# Changing an antibody Fv against a Gemmatimonas DM13 domain-containing protein

Target sequence: MRLIRSIGTLALGVVAACSNAEPPMAPNATPVAPDGSLPNGTGVTASFTRTGYNVTGTATLVIDKGVAQLDFSPDFTIASTPGPFVYLNTDANPNRGQPLRVAALRARTGAQRYTFQVPAGVRYTHVIIWCDPFNVGMAQAVIPPTS

Starting Fv: VH: EVQLVESGGGLIQPGGSLRLSCVVSGFTDGPYYMSWIRQAPGKGLEWVSVIFHNGITSYADSVKGRFTISRDSSQNTLYLQMNSLRAEDTAVYYCARDDEDPYAWGQGTLVTVSS VL: DIQMTQSPSPLSASVGDRVTITCQASQDIGSYLNWYQQKPGKAPKLLIHDASTLEAGVPSRFSGSGSGTDFTFTISSLQPEDIATYYCQQLQSSSLTFGGGTKVEIK

Here is the predicted structure of the unmutated complex.
């Protein structure tokens, strides 16, 4: 039986980045919908572009019933940096906007999947890969708006 | 093929200053991030400093306030300005670009701080 | 700063032996750990990044495992050319500290 945790305050990661402050973490559950299913719906796909480091591949984001599924494409690659971390945000910089700390980057190459709870009422516009220990941008995928 | 060549090492008295250079060649784009690492004779590796493409830097506590990492505008040359040198700064200093090339470390330059 | 403790140091083994080196971090570093080989008189060479991913061209007898605070580097069958000192390095914090090294020698 999976435990689903909803923490609505994770979107408040606007604390000043005076070295040691971090945005709130996404709930660390393996989130599913209440009936045990993964998020269902039309995914939005965007290409990764560099904000500081070479990257290839795409991100596909599905959000349904407060749960997100984020997939990187099989051709995903990213240059090596210390401590790479994945965010969703409403801004390109996770020290601004409404950042959601998803997880440490699982692999520098290949397909990977992240499943996590998201706060209600946030329209995420960026998937961000960030060099956390040094507060340096690596890459992003800008999610196009849906009409 | 990426190559890194350090220079500027030598013998210096305590309290003195040296500037190390690392010339990077053979790459098709700029460095992602670059580091200085040192190794005292007969001892292990010690990370010294890092600089990122956007100018963000970090330093080991042992050198903070005395050493400054920088690079030129072309990003082909990395520098380490070393001030207020101490005997414990004696080491071979390596520059490194540690991302895609197993040979992206230089061969090192020796700094000896001795009276 | 995160302290990295390697063991054993030094290590003697025979050709063909399985060699195991451990690295322990003073704090959780996830999987952000590199392993380097330094042969006598040479600059270090990256063998493994992200705890377990072999660099291109690195022989398959080398492997790494672990996450969090405890990490293991293994040579499945020691060869004469593997005489070197091996270092771990954590890449989780703003201070990219190395372990103290493990010198591997042939008996």
């Amino acid at each position: 039986m999976r435990l689903i945790r909803s923490i609505g305050t994770l979107a408040l990661g606007v604390v000043a980045a005076c070295s040691n402050a971090e945005p709130p973490m996404a709930p660390n559950a393996t989130p599913v919908a209440p009936d045990g299913s993964l998020p269902n719906g039309t995914g939005v796909t965007a290409s990764f572009t560099r904000t500081g480091y070479n990257v290839t591949g795409t991100a596909t984001l599905v959000i349904d019933k407060g749960v997100a599924q984020l997939d990187f494409s099989p051709d995903f690659t990213i240059a090596s940096t210390p401590g790479p971390f994945v965010y969703l945000n409403t801004d390109a910089n996770p020290n601004r906007g409404q950042p959601l700390r998803v997880a440490a980057l699982r692999a520098r190459t290949g397909a990977q999947r992240y499943t996590f709870q998201v706060p209600a009422g946030v329209r995420y516009t960026h998937v961000i890969i960030w060099c956390d220990p040094f507060n340096v941008g690596m890459a992003q995928a800008v999610i196009p708006p849906t009409s | 093929e990426v190559q890194l060549v350090e220079s500027g090492g030598g013998l210096i008295q305590p309290g003195g200053s040296l500037r190390l250079s690392c010339v990077v060649s053979g790459f098709t784009d700029g460095p992602y991030y670059m580091s200085w690492i040192r190794q005292a004779p007969g001892k292990g590796l010690e990370w010294v400093s890092v600089i990122f493409h956007n100018g963000i830097t970090s330093y080991a506590d042992s050198v903070k306030g005395r050493f400054t990492i920088s690079r030129d505008s072309s990003q082909n040359t990395l520098y380490l300005q070393m001030n207020s040198l101490r005997a414990e700064d004696t080491a071979v200093y390596y520059c490194a670009r540690d991302d895609e090339d197993p040979y992206a470390w230089g061969q090192g330059t020796l700094v000896t701080v001795s009276s | 700063d995160i302290q990295m403790t390697q063991s054993p140091s030094p290590l003697s083994a025979s050709v063909g032996d399985r060699v195991t080196i451990t690295c322990q971090a003073s704090q959780d570093i996830g999987s952000y750990l590199n392993w380097y080989q330094q042969k006598p008189g040479k600059a270090p060479k990256l063998l493994i990044h992200d705890a377990s991913t072999l660099e291109a061209g690195v022989p398959s007898r080398f492997s790494g495992s672990g996450s969090g605070t405890d990490f293991t580097f293994t040579i499945s069958s020691l060869q004469p050319e593997d005489i070197a000192t091996y270092y771990c390095q954590q890449l989780q914090s703003s201070s990219l500290t190395f372990g103290g090294g493990t010198k591997v020698e042939i008996k």

The site on the DM13 domain-containing protein included Gly52 and Tyr53, the stretch from Ala79 to Phe85, residues Ala104 to Arg108, and a largely hydrophobic patch around Phe134. Antibody residues are marked VH or VL, unmarked residues belong to the target, and numbering is sequential along each chain. All structures and binding effects here, however believable, were computed rather than measured. Each trial was compared with the reference, the best design up to that point.

Trial 1. VH p.Tyr33Met left predicted binding about the same. In CDR-H1, methionine lay against Pro82 as tyrosine had, suggesting that a long nonpolar chain could stand in for the ring. The pose shifted, bringing VH Asp99 to Tyr53 and Ser80 but taking VH Phe52 off Pro82. The starting design remained the reference.

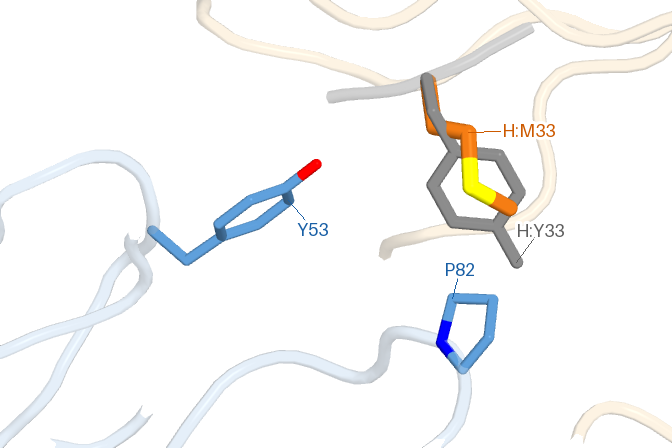
VH p.Tyr33Met near Tyr53 and Pro82, with the old binder laid onto the new pose (old side chain gray, new orange, target blue). Only one of the repeated predictions is pictured each time, with dashes for its possible hydrogen bonds; the discussion ignores those that don't recur across predictions.

Trial 2. VL p.Leu96Arg was predicted to weaken binding greatly. This CDR-L3 leucine had rested against Pro82 and Phe134, and the variant could not be placed reliably. Burying a charge between those nonpolar rings was probably costly.

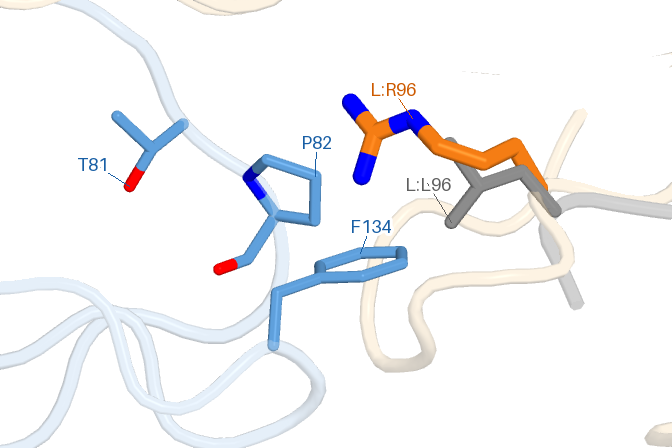
VL p.Leu96Arg on the reference pose, near Thr81, Pro82 and Phe134.

Trial 3. VL p.Ser93Pro underperformed badly in silico. The serine had only grazed Pro133 and Phe134, so lost contacts hardly explained the lack of a dependable pose. Proline restricts the backbone and may have distorted CDR-L3.

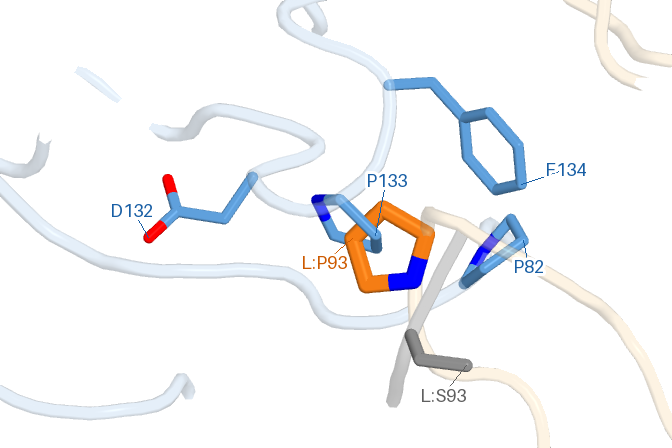
VL p.Ser93Pro on the reference pose, near Pro133 and Phe134.

Trial 4. With VH p.Tyr33Thr, predicted binding weakened sharply, and no trustworthy pose emerged. Since methionine had been tolerated here, short, branched threonine perhaps lacked the reach to cover Pro82.

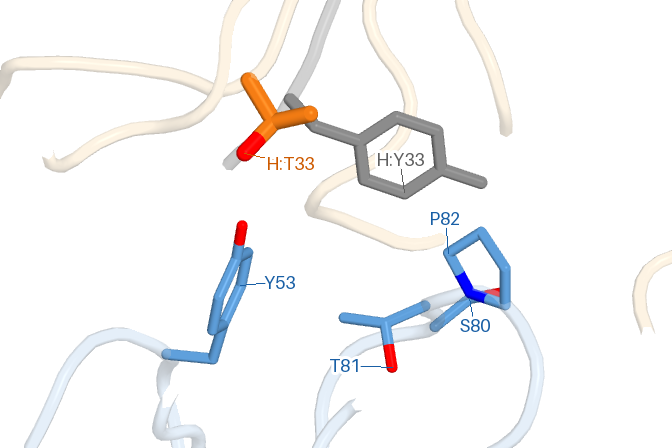
VH p.Tyr33Thr on the reference pose, near Thr81 and Pro82.

Trial 5. VH p.Tyr32His roughly matched the reference in silico and was not kept. Either ring in this CDR-H1 position merely brushed Tyr53. The pose moved, and VL Asp50 lost its packing against Arg108 at no evident cost.

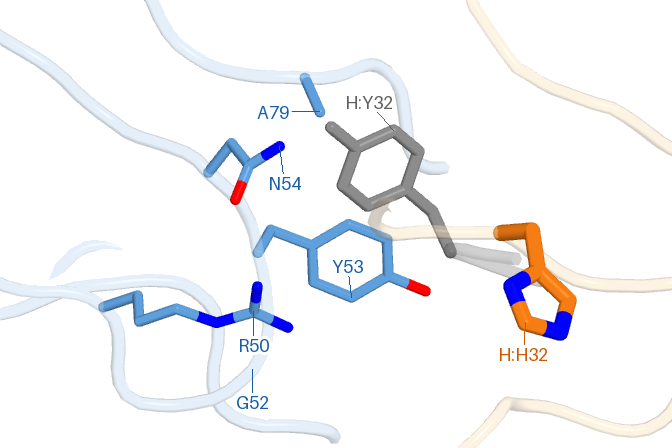
VH p.Tyr32His near Gly52, Tyr53 and Asn54.

Trial 6. VH p.Pro31Asn was predicted to strengthen binding and entered the reference. Proline had made no lasting target contact, whereas asparagine, in a shifted pose, hydrogen-bonded to the backbone of Gly52. Glycine leaves its backbone accessible, which plausibly suited an amide reaching from CDR-H1.

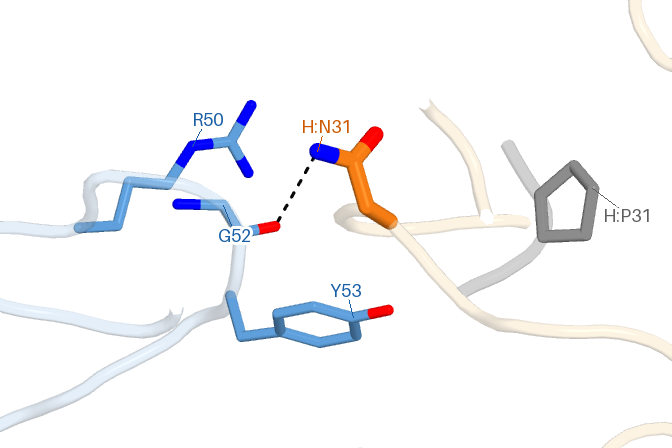
VH p.Pro31Asn near Gly52 and Tyr53, overlaid in the new pose.

Trial 7. The combination VH p.Val50Leu/VH p.Asp99Gln/VL p.Tyr32Phe outperformed the reference in silico and replaced it. VH Leu50 in CDR-H2 kept valine's contact with Phe134, while neither residue at VH 99 in CDR-H3 engaged the target steadily. In CDR-L1, tyrosine had touched Pro84 and hydrogen-bonded to the Leu105 backbone. Phenylalanine gave up that bond and lay along Pro84 and Leu105 through Arg108. As the pose adjusted, CDR-H2 gained contacts with Thr81 and Phe134, while CDR-L3 lost packing against Pro82 and Phe134. No single change could be credited.

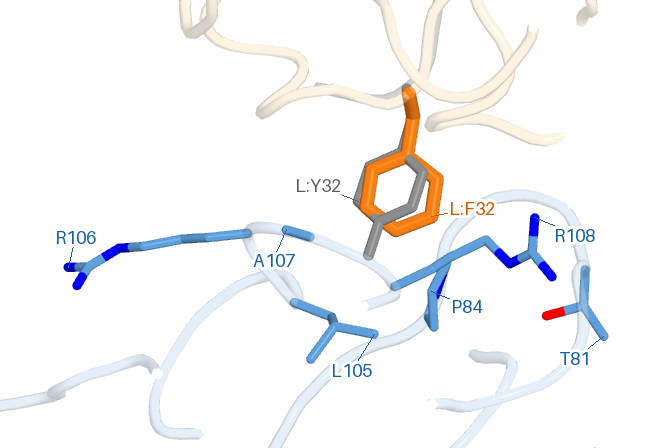
VL p.Tyr32Phe near Pro84 and Leu105 through Arg108, overlaid in the new pose.

Trial 8. VH p.Glu100Tyr underperformed in silico. The CDR-H3 glutamate had no steady partner, and tyrosine added packing against Ala79, so the contacts did not explain the decline.

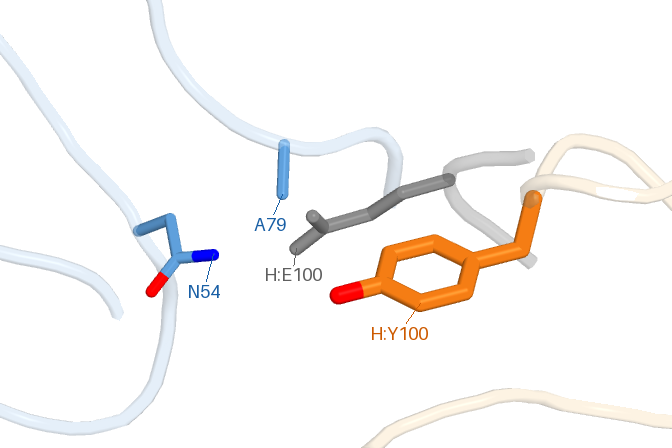
VH p.Glu100Tyr near Asn54 and Ala79.

Trial 9. For VH p.Phe52Ile/VL p.Phe32Val/VL p.Asp50Val, the prediction was much weaker binding, with no reliable pose. VH Phe52 in CDR-H2 had spanned Thr81, Pro82, Cys131, Phe134 and Val136. VL Phe32 had covered Pro84, and VL Asp50 in CDR-L2 had formed a salt bridge with Arg108. Smaller aliphatic side chains probably could not replace two rings and a charge, though the losses were not tested separately.

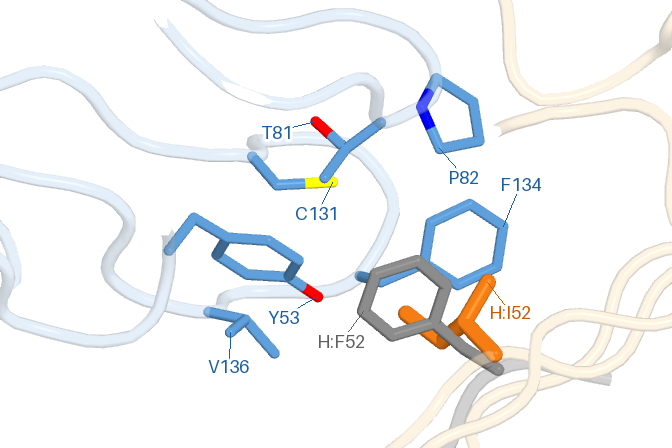
VH p.Phe52Ile on the reference pose, near Pro82, Cys131, Phe134 and Val136.

Trial 10. VL p.Gly30Tyr outperformed the reference in silico and was carried forward. Glycine had scarcely reached Arg106, but tyrosine settled against Phe85 and Ala104. The pose shifted, bringing VL Phe32 onto those same residues and Gly83, while CDR-H2 gave up its recently gained contacts. Two CDR-L1 rings covering one nonpolar patch likely accounted for the gain.

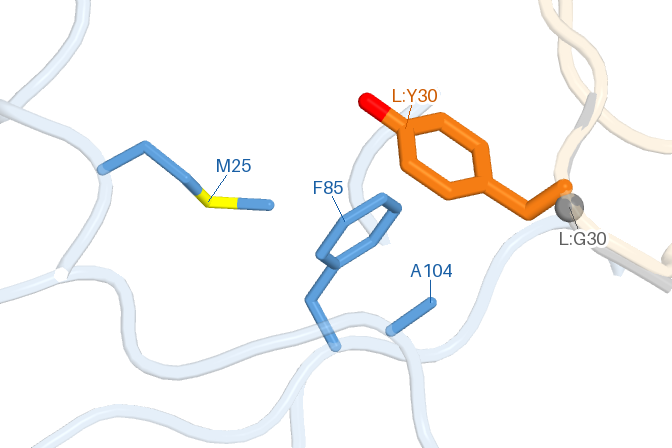
VL p.Gly30Tyr near Phe85 and Ala104, overlaid in the new pose.

Trial 11. VH p.Tyr33Lys/VL p.Tyr30Met/VL p.Ser94His was predicted to weaken binding severely. The replaced residues had contacted Thr81 and Pro82, Phe85 and Ala104, and Phe134, respectively, and the variant's placement was uncertain. A charge beside Pro82, lost aromatic packing or crowding at Phe134 could each have contributed.

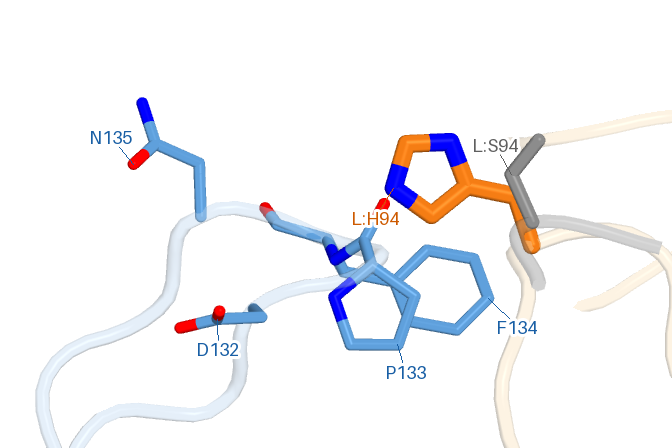
VL p.Ser94His on the reference pose, near Pro133 and Phe134.

Trial 12. Tried again on the newer reference, VH p.Glu100Tyr made little difference in silico and was not adopted. Glutamate now formed a salt bridge with Arg108. Tyrosine traded this for packing against Ser80 and Arg108, and VH Gln99 gained a hydrogen bond to the Ser80 backbone. The exchange apparently balanced, and the contrast with trial 8 suggested that this change's effect depended on the surrounding pose.

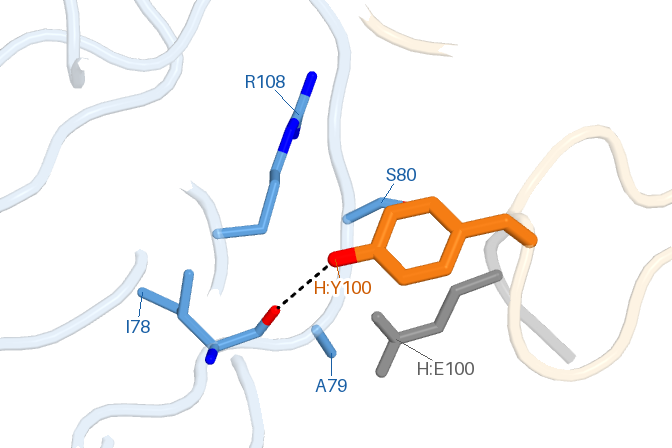
VH p.Glu100Tyr near Ser80 and Arg108.

Trial 13. Predicted binding held level with VL p.Ser94Asn, and the reference stood. Asparagine touched Phe134 as serine had, and VH His53 picked up a contact with Gly52. This CDR-L3 position seemed to accept either small polar residue.

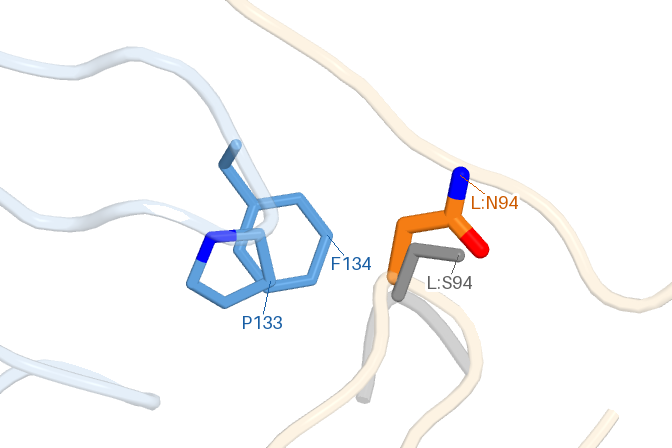
VL p.Ser94Asn near Pro133 and Phe134.

Trial 14. VL p.Gln92Glu was about neutral in silico and was not retained. Glutamine had skimmed Gly83, Phe85 and Pro133, and glutamate skimmed only Gly83 and Pro133. Such a peripheral CDR-L3 side chain could probably keep its charge in water.

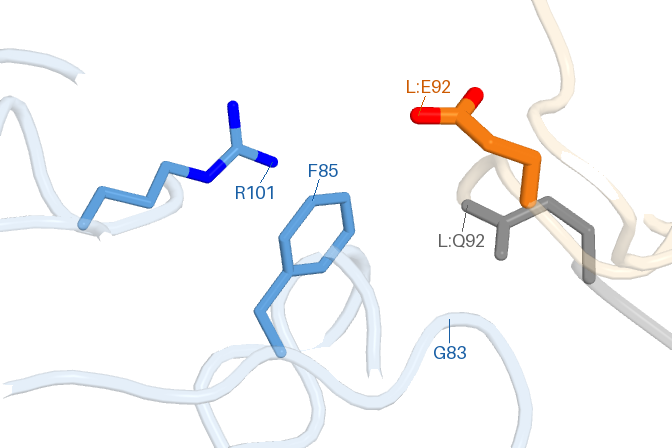
VL p.Gln92Glu near Gly83, Phe85 and Arg101.

Trial 15. VL p.Phe32Gly underperformed by a wide margin in silico. The ring had covered Gly83, Pro84, Phe85 and Ala104, whereas glycine made only a glancing contact with Arg108. In the altered pose, VL Asp50 gained packing against Arg108 and VH Asn31 left Tyr53. Removing the ring likely uncovered the nonpolar patch and may have loosened CDR-L1.

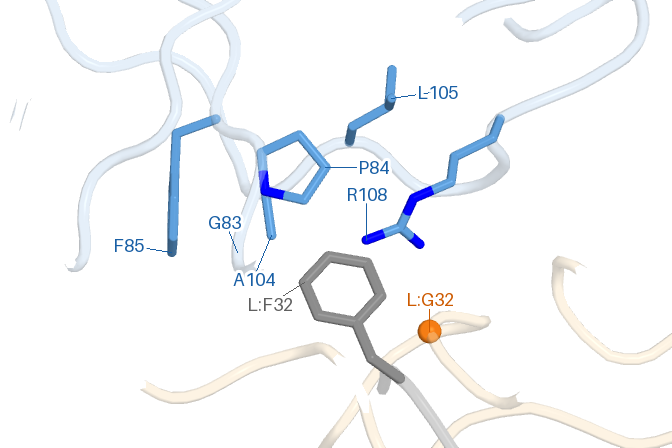
VL p.Phe32Gly near Gly83, Pro84, Phe85 and Ala104.

Trial 16. Together, VH p.Tyr32Phe/VH p.Ser58Arg/VL p.Ser94Leu weakened predicted binding drastically, leaving no credible pose. VH Tyr32 had only brushed Tyr53, but both serines had sat against Phe134. Bulkier residues, one of them charged, may have crowded that ring, although no change was isolated.

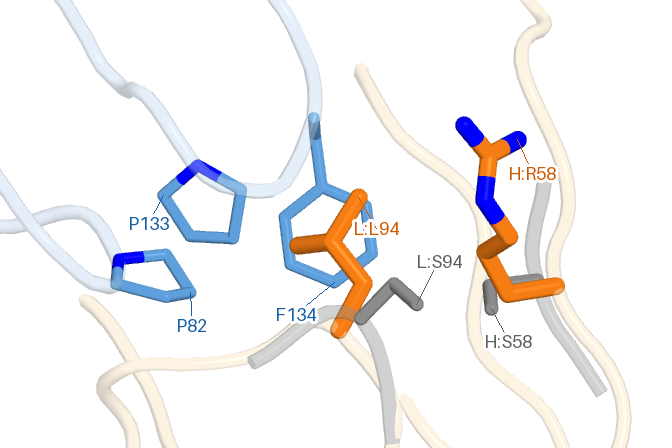
VH p.Ser58Arg/VL p.Ser94Leu on the reference pose, near Pro82, Pro133 and Phe134.

The best design came from trial 10 and far outperformed the start in silico, with a confidently modelled interface. It carried VH p.Pro31Asn/VH p.Val50Leu/VH p.Asp99Gln/VL p.Gly30Tyr/VL p.Tyr32Phe.

Final Fv: VH: EVQLVESGGGLIQPGGSLRLSCVVSGFTDGNYYMSWIRQAPGKGLEWVSLIFHNGITSYADSVKGRFTISRDSSQNTLYLQMNSLRAEDTAVYYCARDQEDPYAWGQGTLVTVSS VL: DIQMTQSPSPLSASVGDRVTITCQASQDIYSFLNWYQQKPGKAPKLLIHDASTLEAGVPSRFSGSGSGTDFTFTISSLQPEDIATYYCQQLQSSSLTFGGGTKVEIK

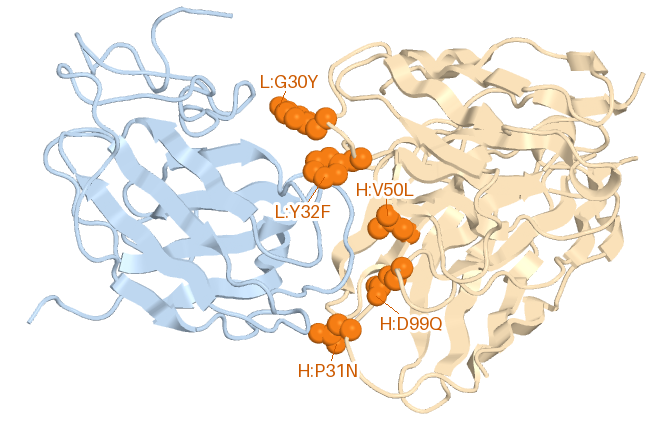
The final complex, with the target pale blue, the binder pale orange and side chains differing from the start as orange spheres.

The predictions favored nonpolar cover for the target's prolines and phenylalanines. Aromatic rings at VL 30 and VL 32 suited the Pro84, Phe85 and Ala104 patch. VH Phe52 and VL Leu96 bridged Pro82 and Phe134, with VH Leu50 also against Phe134 and a large uncharged residue at VH 33 against Pro82. Polar contacts completed the modelled interface: VH Asn31 with the Gly52 backbone, the VL Leu91 backbone with Gly83, and VL His49, VL Asp50 and the replaceable VH Glu100 with Arg108.

The predictions disfavored short side chains at VH 33 or VL 32, arginine at VL 96 and proline at VL 93. Less certainly, because the evidence came from combined changes, they favored keeping the ring at VH 52, the acid at VL 50 and small residues at VH 58 and VL 94 beside Phe134.